The target is a secreted protein from Gammaproteobacteria, or possibly one domain of it.

Target sequence: MISFATRCVALACLAAPALAAAPPTADQARTQLADAVTCKRHLTPKQFDAMARLLAPAPARAQNGESSGEFRLTTPLMVLGQPVNRLQSYDGDSGEDGIDSFTAYFSSASVEQIAALAKMSDPVAGTYTKEVGRHNLDVQQFDGQTTIACSYNLR

Starting binder sequence: GEEEELLEAIEEILEEQAQGKIPLSQAMMLIMRRMLSASSRGRRPLSKRVRRRVRRELRRAARRAA

Predicted starting complex, target first:
């Protein structure tokens, strides 16, 4: 019994020289972006945009509106099992509202289909909404497409 | 136009909030999302008239909830 003595776990905390962190892979970006637009993960707008660029290497021209990032996907992103062809970000750039928002546009799913998958009911002015922790999840139609979005009040 | 449709949606959201169907915090988030989407679709910032109208309505809603 005593002869089974564990020799040692010498976890030498070698401060290995920090190699420059590899950028996220496209698969990691898909997972984190899908989580962000469904309020399963908190990202900053900078983090969101960096990952979205991996999926849309030739980004759409920035719109003249108030959105901070627009991304047309060449390969669909799956969100709630449904294909998404466009992502949009809003950095609370005014600072006055302090709200970040991340939106996914579904290529074909209806508002009712996505709301059911997101377990939402009783829409308000055509918009399904629910609180998810400190985030707000909404499902609604914009420009003839169904959207899901996650918003976060920084204040 | 698009700004008139936005104001109609905002009025509906605030009416639902006043009826107690959603809390003020959710109504404010929905309104902000509608404003962002309208300006993105129109490819320009919303007019000062619309922004003042929305600010006024939000102040009224906040006073009622206080």
């Amino acid at each position: 019994m005593i002869s089974f003595a564990t020799r040692c776990v010498a976890l030498a905390c070698l401060a290995a020289p920090a190699l420059a962190a590899a950028p996220p892979t496209a698969d990691q970006a898909r997972t984190q972006l899908a989580d962000a637009v469904t309020c399963k993960r908190h990202l900053t707008p900078k983090q969101f945009d960096a990952m979205a660029r991996l999926l849309a290497p030739a980004p759409a021209r920035a719109q003249n509106g108030e959105s901070s990032g627009e991304f047309r996907l060449t390969t669909p992103l799956m969100v709630l099992g449904q294909p998404v062809n466009r992502l949009q970000s809003y950095d609370g750039d005014s600072g006055e509202d302090g709200i970040d928002s991340f939106t996914a546009y579904f290529s074909s799913a209806s508002v009712e289909q996505i709301a059911a998958l997101a377990k939402m009911s009783d829409p308000v002015a055509g918009t399904y909404t629910k609180e998810v922790g400190r985030h707000n999840l909404d499902v609604q139609q914009f420009d003839g497409q169904t959207t899901i979005a996650c918003s976060y009040n920084l204040r | 136009g698009e700004e008139e449709e936005l104001l109609e949606a905002i009025e509906e959201i605030l009416e639902e909030q006043a009826q107690g169907k959603i809390p003020l915090s959710q109504a404010m988030m929905l309104i902000m999302r509608r404003m962002l989407s309208a300006s993105s679709r129109g490819r320009r910032p919303l007019s000062k008239r619309v922004r003042r109208r929305v600010r006024r309505e939000l102040r009224r809603a906040a006073r009622r909830a206080a």

All structures and changes in binding described here come from a computational model of the interface, and none has been measured.

## Mutant 1: E16L, M32R, R43F

Binder E16, in helix 1, rests against target V124; M32, in helix 2, lies on target D97 and I99; and loop residue R43 grazes target N64 and G65. With E16L, M32R and R43F, the design ranks far worse. The model cannot place it reliably, so no new contacts reveal which change is responsible.

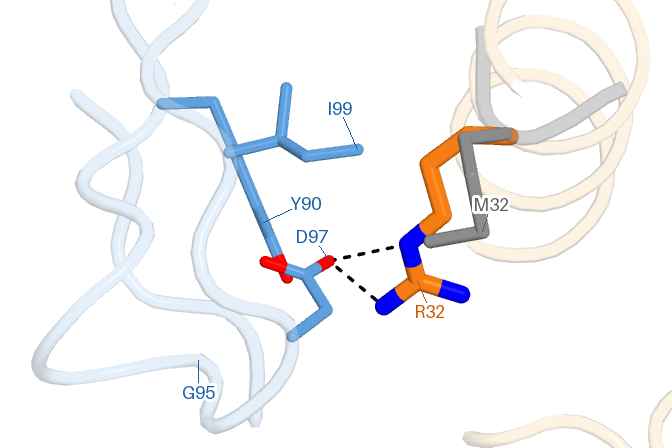
M32R near target Y90, D97 and I99, with the old side chain gray, the new one orange and target residues blue. In every panel, a dashed line is a polar contact in that particular model; the text goes by what most predictions agree on, which may be fewer bonds.

## Mutant 2: E12D, R33E, L36D

E12D shortens a helix 1 residue touching target A125. In helix 2, R33E replaces a salt bridge partner of target D138, and L36D a leucine lying against target Y90. Predicted affinity decreases sharply, and the pose becomes uncertain. New negative charges near target D138 and D97 may be repelled, although no change is tested alone.

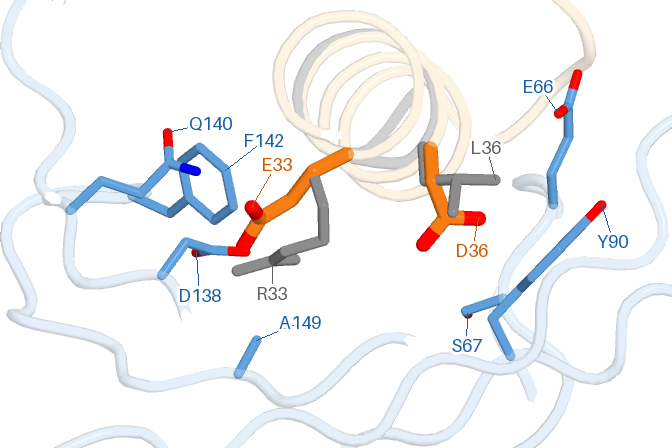
R33E and L36D, overlaid on the earlier pose, with target Y90, D138 and F142.

## Mutant 3: M32R

On its own, M32R puts a charge where methionine meets target D97 and I99. The modelled interaction gets weaker. Arginine forms a salt bridge with target D97 but leaves I99, suggesting that the ion pair does not repay the lost nonpolar contact.

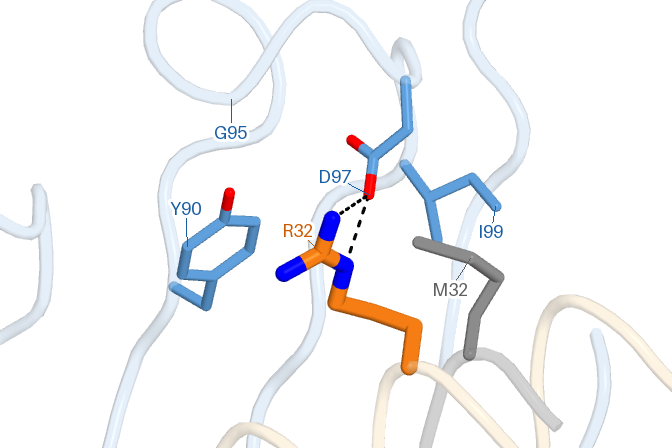
M32R with target Y90, D97 and I99.

## Mutant 4: Q26N, M29R, R34V, R44I

In helix 2, Q26 lightly touches the target strand around T129, M29 lies against target N136 and N153, and R34 hydrogen-bonds to target T127, Q140 and the A125 backbone. Loop residue R44 skims target G65. Changing all four makes the modelled interface deteriorate severely, leaving no dependable pose. Valine cannot make arginine's side-chain hydrogen bonds, which may be part of the cost.

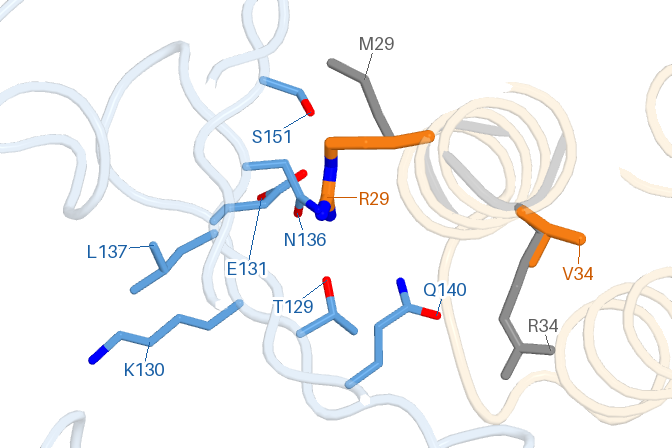
M29R and R34V, overlaid on the earlier pose, with target T129, N136 and Q140.

## Mutant 5: L30H, L36I, R43T

Helix 2 leucine L30 sits against target T129 and D138, L36 meets target Y90, and R43 is peripheral. Together, L30H, L36I and R43T are predicted to diminish binding greatly. With no trustworthy pose, the cause is open: histidine adds polarity, while beta-branched isoleucine suits helices less well than leucine. The starting sequence remains the working design.

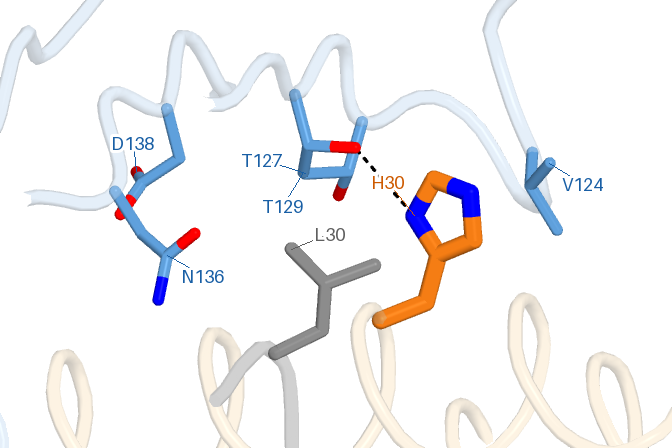
L30H with target V124, T129 and D138.

## Mutant 6: K21R, L36Q, S40Q

K21R alters a loop residue with no lasting target contact. L36Q and S40Q place glutamines in helix 2, where leucine touches target Y90 and serine hydrogen-bonds to target Q88. Predicted affinity increases, and this becomes the working design.

Q36 retains target Y90 and adds hydrogen bonds to target D97, S101 and the I99 backbone. Q40 reaches target S68, Q88, Y90 and the S89 backbone, while R21 stays free. The glutamines probably suit this mixed surface because they combine a nonpolar stem with a polar tip, though their shares cannot be separated.

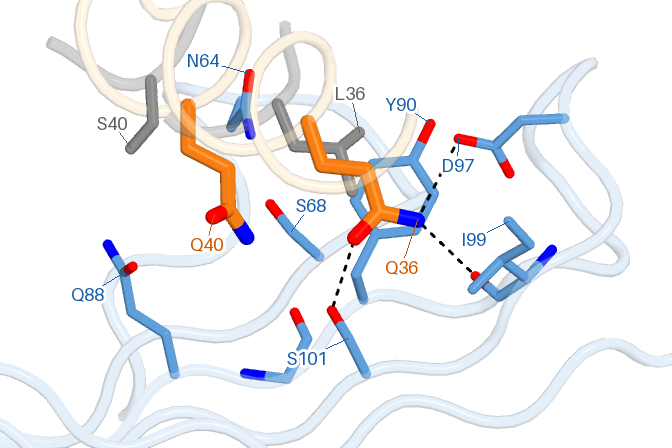
S40Q and L36Q with target Q88, Y90, D97, I99 and S101.

## Mutant 7: Q26M, M32F, R51G

Q26 now hydrogen-bonds to target T129 and N136, M32 touches target I99, and helix 3 residue R51 pairs with target E96. With Q26M, M32F and R51G, the design ranks about the same and is not kept. M26 and F32 preserve contact with target T129 and I99, respectively, but the hydrogen bonds and salt bridge vanish. These polar links may be dispensable, or the changes may offset one another.

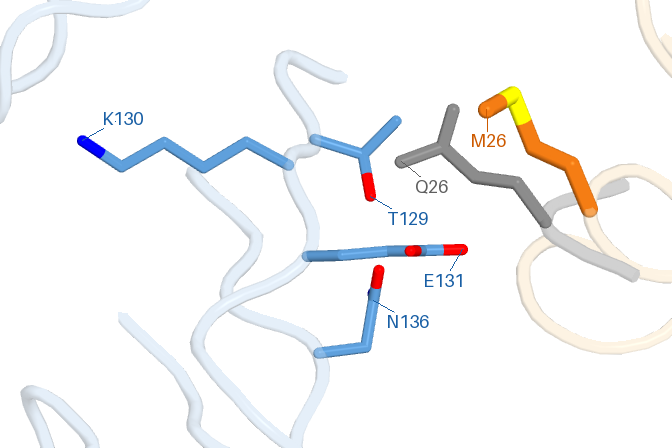
Q26M with target T129, E131 and N136.

## Mutant 8: S37Q

S37Q lengthens a helix 2 side chain that touches target F142. The modelled interaction gets stronger, and the change is carried forward. Q37 keeps that contact and hydrogen-bonds to target Q140, which binder R34 releases. Binder S25 also gains a bond to target E131, while Q40 loses some contacts. Glutamine's reach apparently lets it engage both an aromatic ring and its polar neighbor.

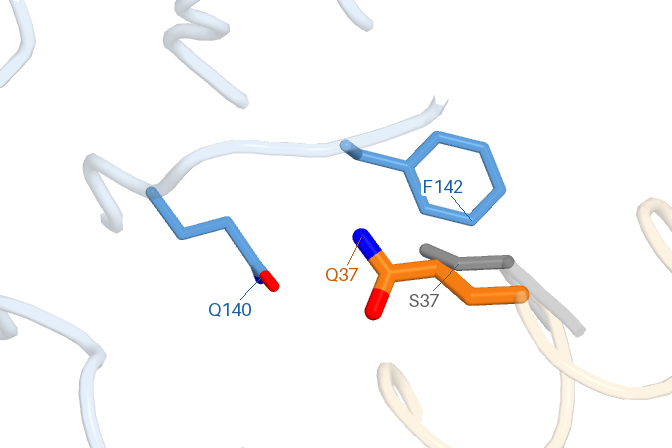
S37Q with target Q140 and F142.

## Mutant 9: E12D, R33K

Both changes conserve charge: E12 contacts target A125, while R33 pairs with target D138 and touches S151. The mutant ranks worse. D12 hardly reaches target A125, and K33 trades arginine's contacts for a hydrogen bond to target T103. Shape and reach therefore seem to matter more than charge alone.

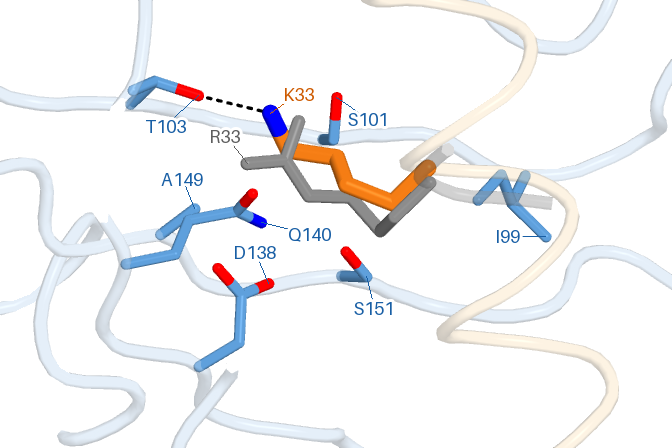
R33K with target T103, D138 and S151.

## Mutant 10: Q26K, Q36L, Q37F, Q40S

Four helix 2 glutamines are replaced. Q26 bonds to target T129 and N136, Q36 to target S101 and the I99 backbone, and Q37 to target Q140; Q40 now only brushes target Q88 and F142. Predicted affinity decreases steeply, and no reliable pose emerges. Removing so many amides at once plausibly dismantles the helix's hydrogen-bond network.

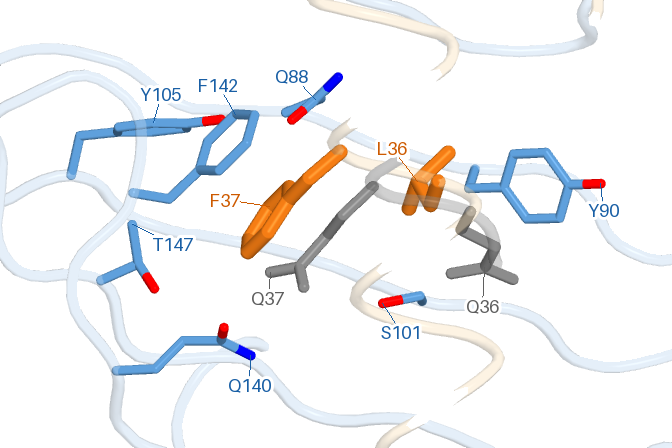
Q36L and Q37F with target Y90, S101, Q140 and F142.

## Mutant 11: Q26S

Q26S alone shortens the side chain that bonds to target T129 and N136 and rests against E131. Predicted binding is essentially unchanged, and the working design keeps glutamine. Serine makes only faint contact with those residues, so the bonds at position 26 appear to contribute little overall.

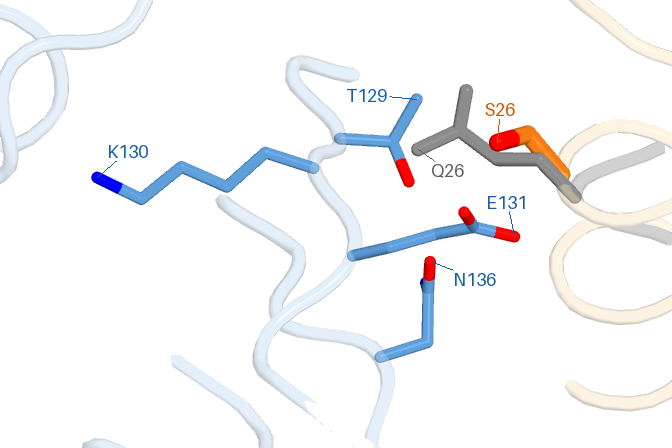
Q26S with target T129, E131 and N136.

## Mutant 12: R34L, Q36R

R34 hydrogen-bonds to target T127 and the A125 backbone, while Q36 engages target Y90, I99 and S101. With R34L and Q36R, the modelled interface deteriorates. R36 preserves glutamine's contacts and adds a salt bridge to target D97, whereas L34 merely grazes target Q140. The lost bonds at position 34 are the likelier cause, although binder M29 also withdraws from target Y152 and N153.

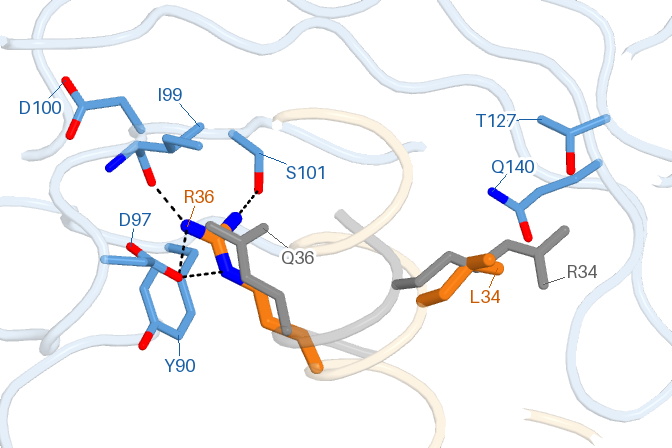
Q36R and R34L with target Y90, D97, S101, T127 and Q140.

## Mutant 13: I13E, R34K, R43S, R51Q

Helix 1 residue I13 touches target A125, R34 bonds to the same target loop, R43 skims target N64, and R51 pairs with target E96. The four changes are predicted to diminish binding severely, and the pose is unresolved. A charge at nonpolar position 13 could disturb the interface or the binder's fold, but no single change can be blamed.

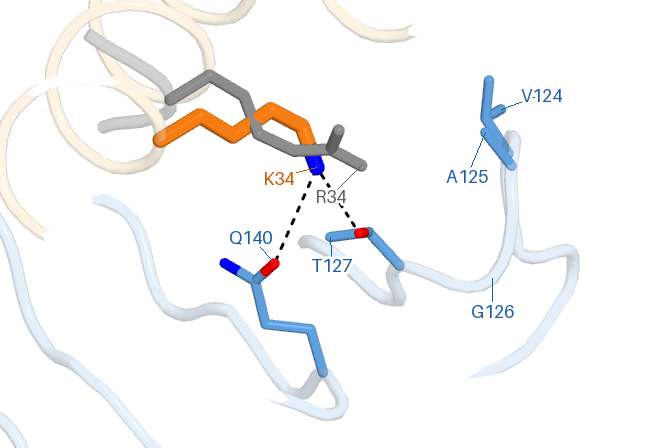
R34K with target A125, T127 and Q140.

## Mutant 14: M32K, R34V, Q36L

These changes replace the methionine on target D97 and I99, the arginine bonded to target A125 and T127, and the glutamine bonded to target I99 and S101. The modelled interaction gets much weaker. K32 still touches target I99 and bonds to the D97 backbone, but V34 loses steady contact and L36 retains only target Y90. Losing hydrogen bonds on both flanks of helix 2 is the probable reason.

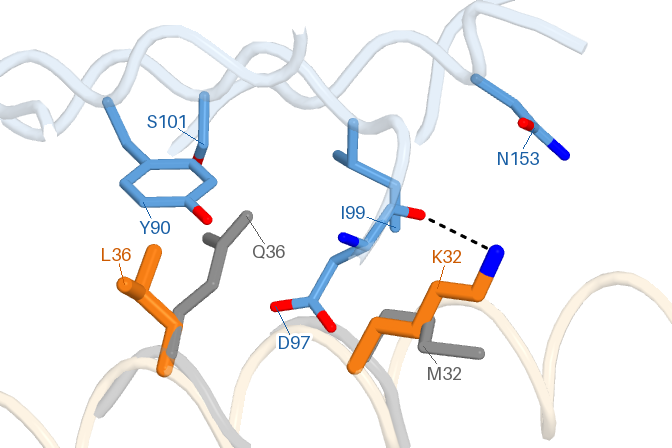
Q36L and M32K with target Y90, D97, I99 and S101.

## Mutant 15: A9I, R43G

Helix 1 residue A9 and loop residue R43 make only glancing contact with target A125 and N64, respectively. A9I and R43G are predicted to boost binding, and both enter the working design. I9 remains marginal, and G43 just skirts target Q63 and G65, so the contacts do not explain the gain.

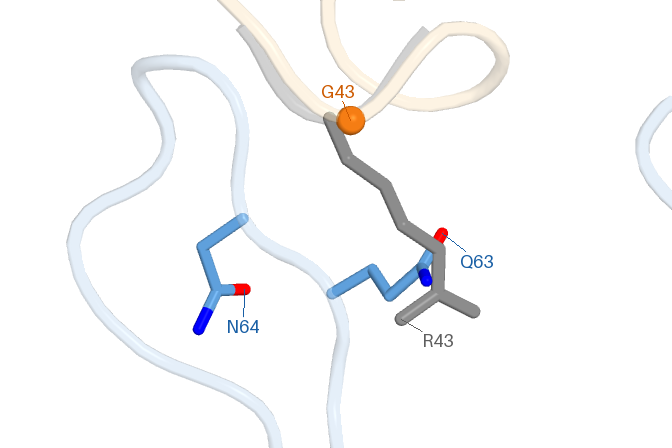
R43G with target Q63 and N64.

## Mutant 16: I13V, Q26P

I13V trims a residue now lightly touching target V124 and A125, and Q26P replaces the glutamine bonded to target T129 and N136. The mutant ranks far worse and cannot be placed with confidence. Since serine is tolerated at position 26, the suspect is proline's backbone, which cannot donate a hydrogen bond and may distort helix 2. I13V could also contribute.

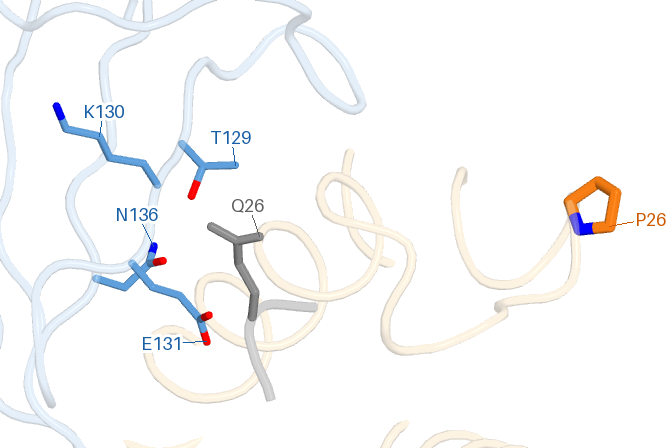
Q26P, overlaid on the earlier pose, with target T129, E131 and N136.

## Mutant 17: I22F, Q26S, M35K, P45K

Loop residue I22 rests on target V124, and Q26 bonds to target T129 and N136. M35 in helix 2 has no lasting target contact, while loop residue P45 skims target G65 and E66. With all four changed, predicted affinity decreases.

F22 extends to target T129, S26 bonds to target N136, K35 pairs with target D97, and K45 grazes target N64. Binder L30, however, shifts from target V124 and T129 to T127. The bulky phenylalanine may displace it, outweighing the new salt bridge.

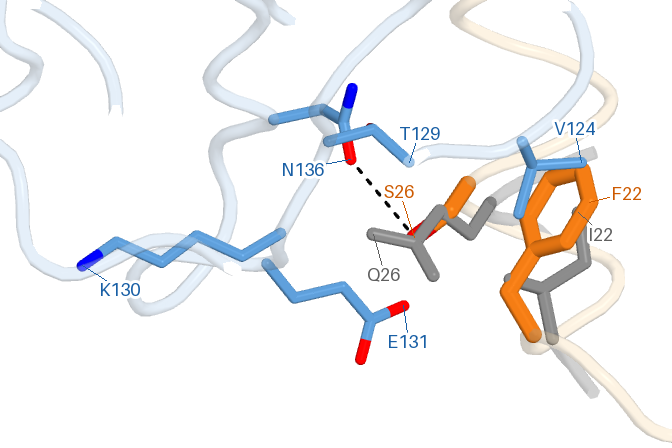
Q26S and I22F with target V124, T129 and N136.

## Mutant 18: E16A, M32R, R33F, R34K

E16 touches target V124, M32 lies on target D97 and I99, R33 pairs with target D138, and R34 bonds to target A125 and T127. With E16A, M32R, R33F and R34K, the modelled interface improves, and all four are retained.

A16 keeps target V124, F33 settles against target S101 and A149, and K34 bonds to target T127 and Q140. R32 bonds to target N153 and, unlike in mutant 3, holds on to I99, despite the like charge of target R155 nearby. The ring of F33 may cover small strand residues well enough to replace the salt bridge, but credit belongs to the combination.

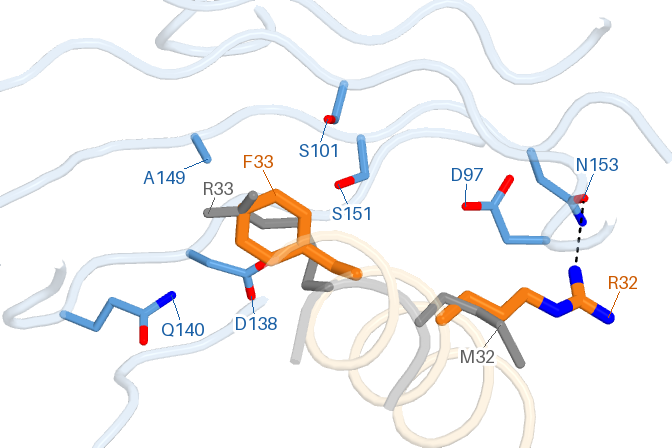
R33F and M32R with target D97, S101, D138, A149 and N153.

## Mutant 19: E15A, M28E, R41L, G42Q

Of these positions, only R41, late in helix 2, has a steady target contact, with F142. E15 in helix 1 and M28 and G42 in helix 2 have none. The mutant ranks better and becomes the working design. L41 remains on target F142 and the others stay unengaged, so the contacts offer no clear explanation. Leucine may suit the aromatic ring, and replacing glycine may steady the helix.

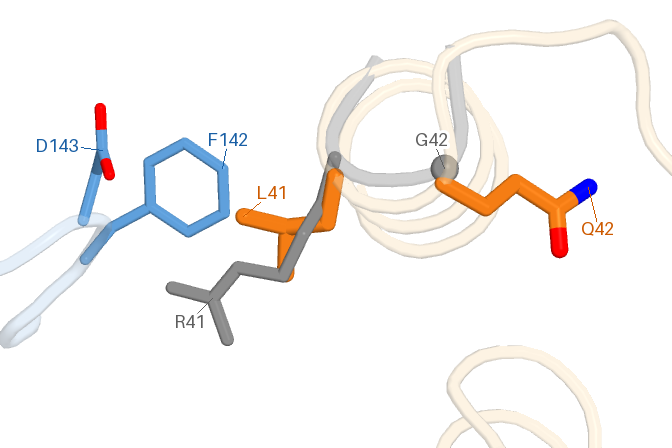
R41L and G42Q with target F142 and D143.

## What the target favors

The best design overall is mutant 19, which accumulates the changes of mutants 6, 8, 15, 18 and 19. It ranks far better than the start and has a confidently predicted interface.

Final binder sequence: GEEEELLEIIEEILAAQAQGRIPLSQAEMLIRFKMQQASQLQGRPLSKRVRRRVRRELRRAARRAA

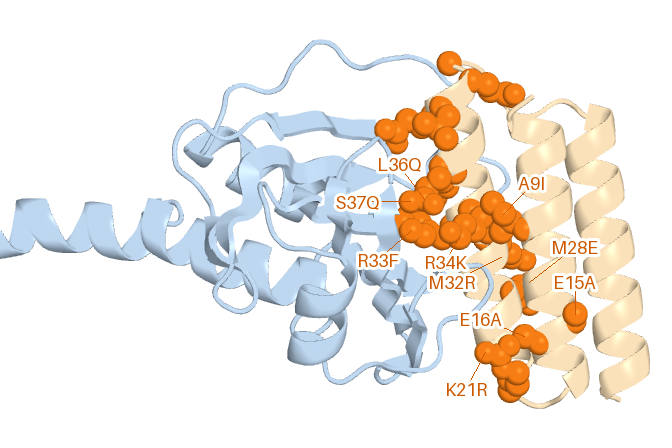
The final complex, with the target pale blue, the binder pale orange and side chains that differ from the start as orange spheres.

The predictions favor an interface carried by binder helix 2, lying across the target's strands. Its best-supported feature is glutamine at 37, reaching target Q140 and F142. Position 36 appears to need a long polar side chain that touches target Y90 while bonding to S101 and the I99 backbone, and position 34 a long hydrogen-bond donor for target T127.

Nonpolar contact complements these bonds. Binder M29 and the side chain at 32 cover target I99, L30 meets target T129, F33 covers target S101 and A149, and L41 meets target F142. Binder I13, A16 and I22 gather around target V124. Position 26 is more permissive, accepting serine as readily as glutamine.

The predictions discourage acidic residues at 33 and 36, aliphatic residues at 34 and proline at 26, although each was tried only alongside other changes. They also give little reason to pursue salt bridges with target D97, especially at the expense of contact with target I99.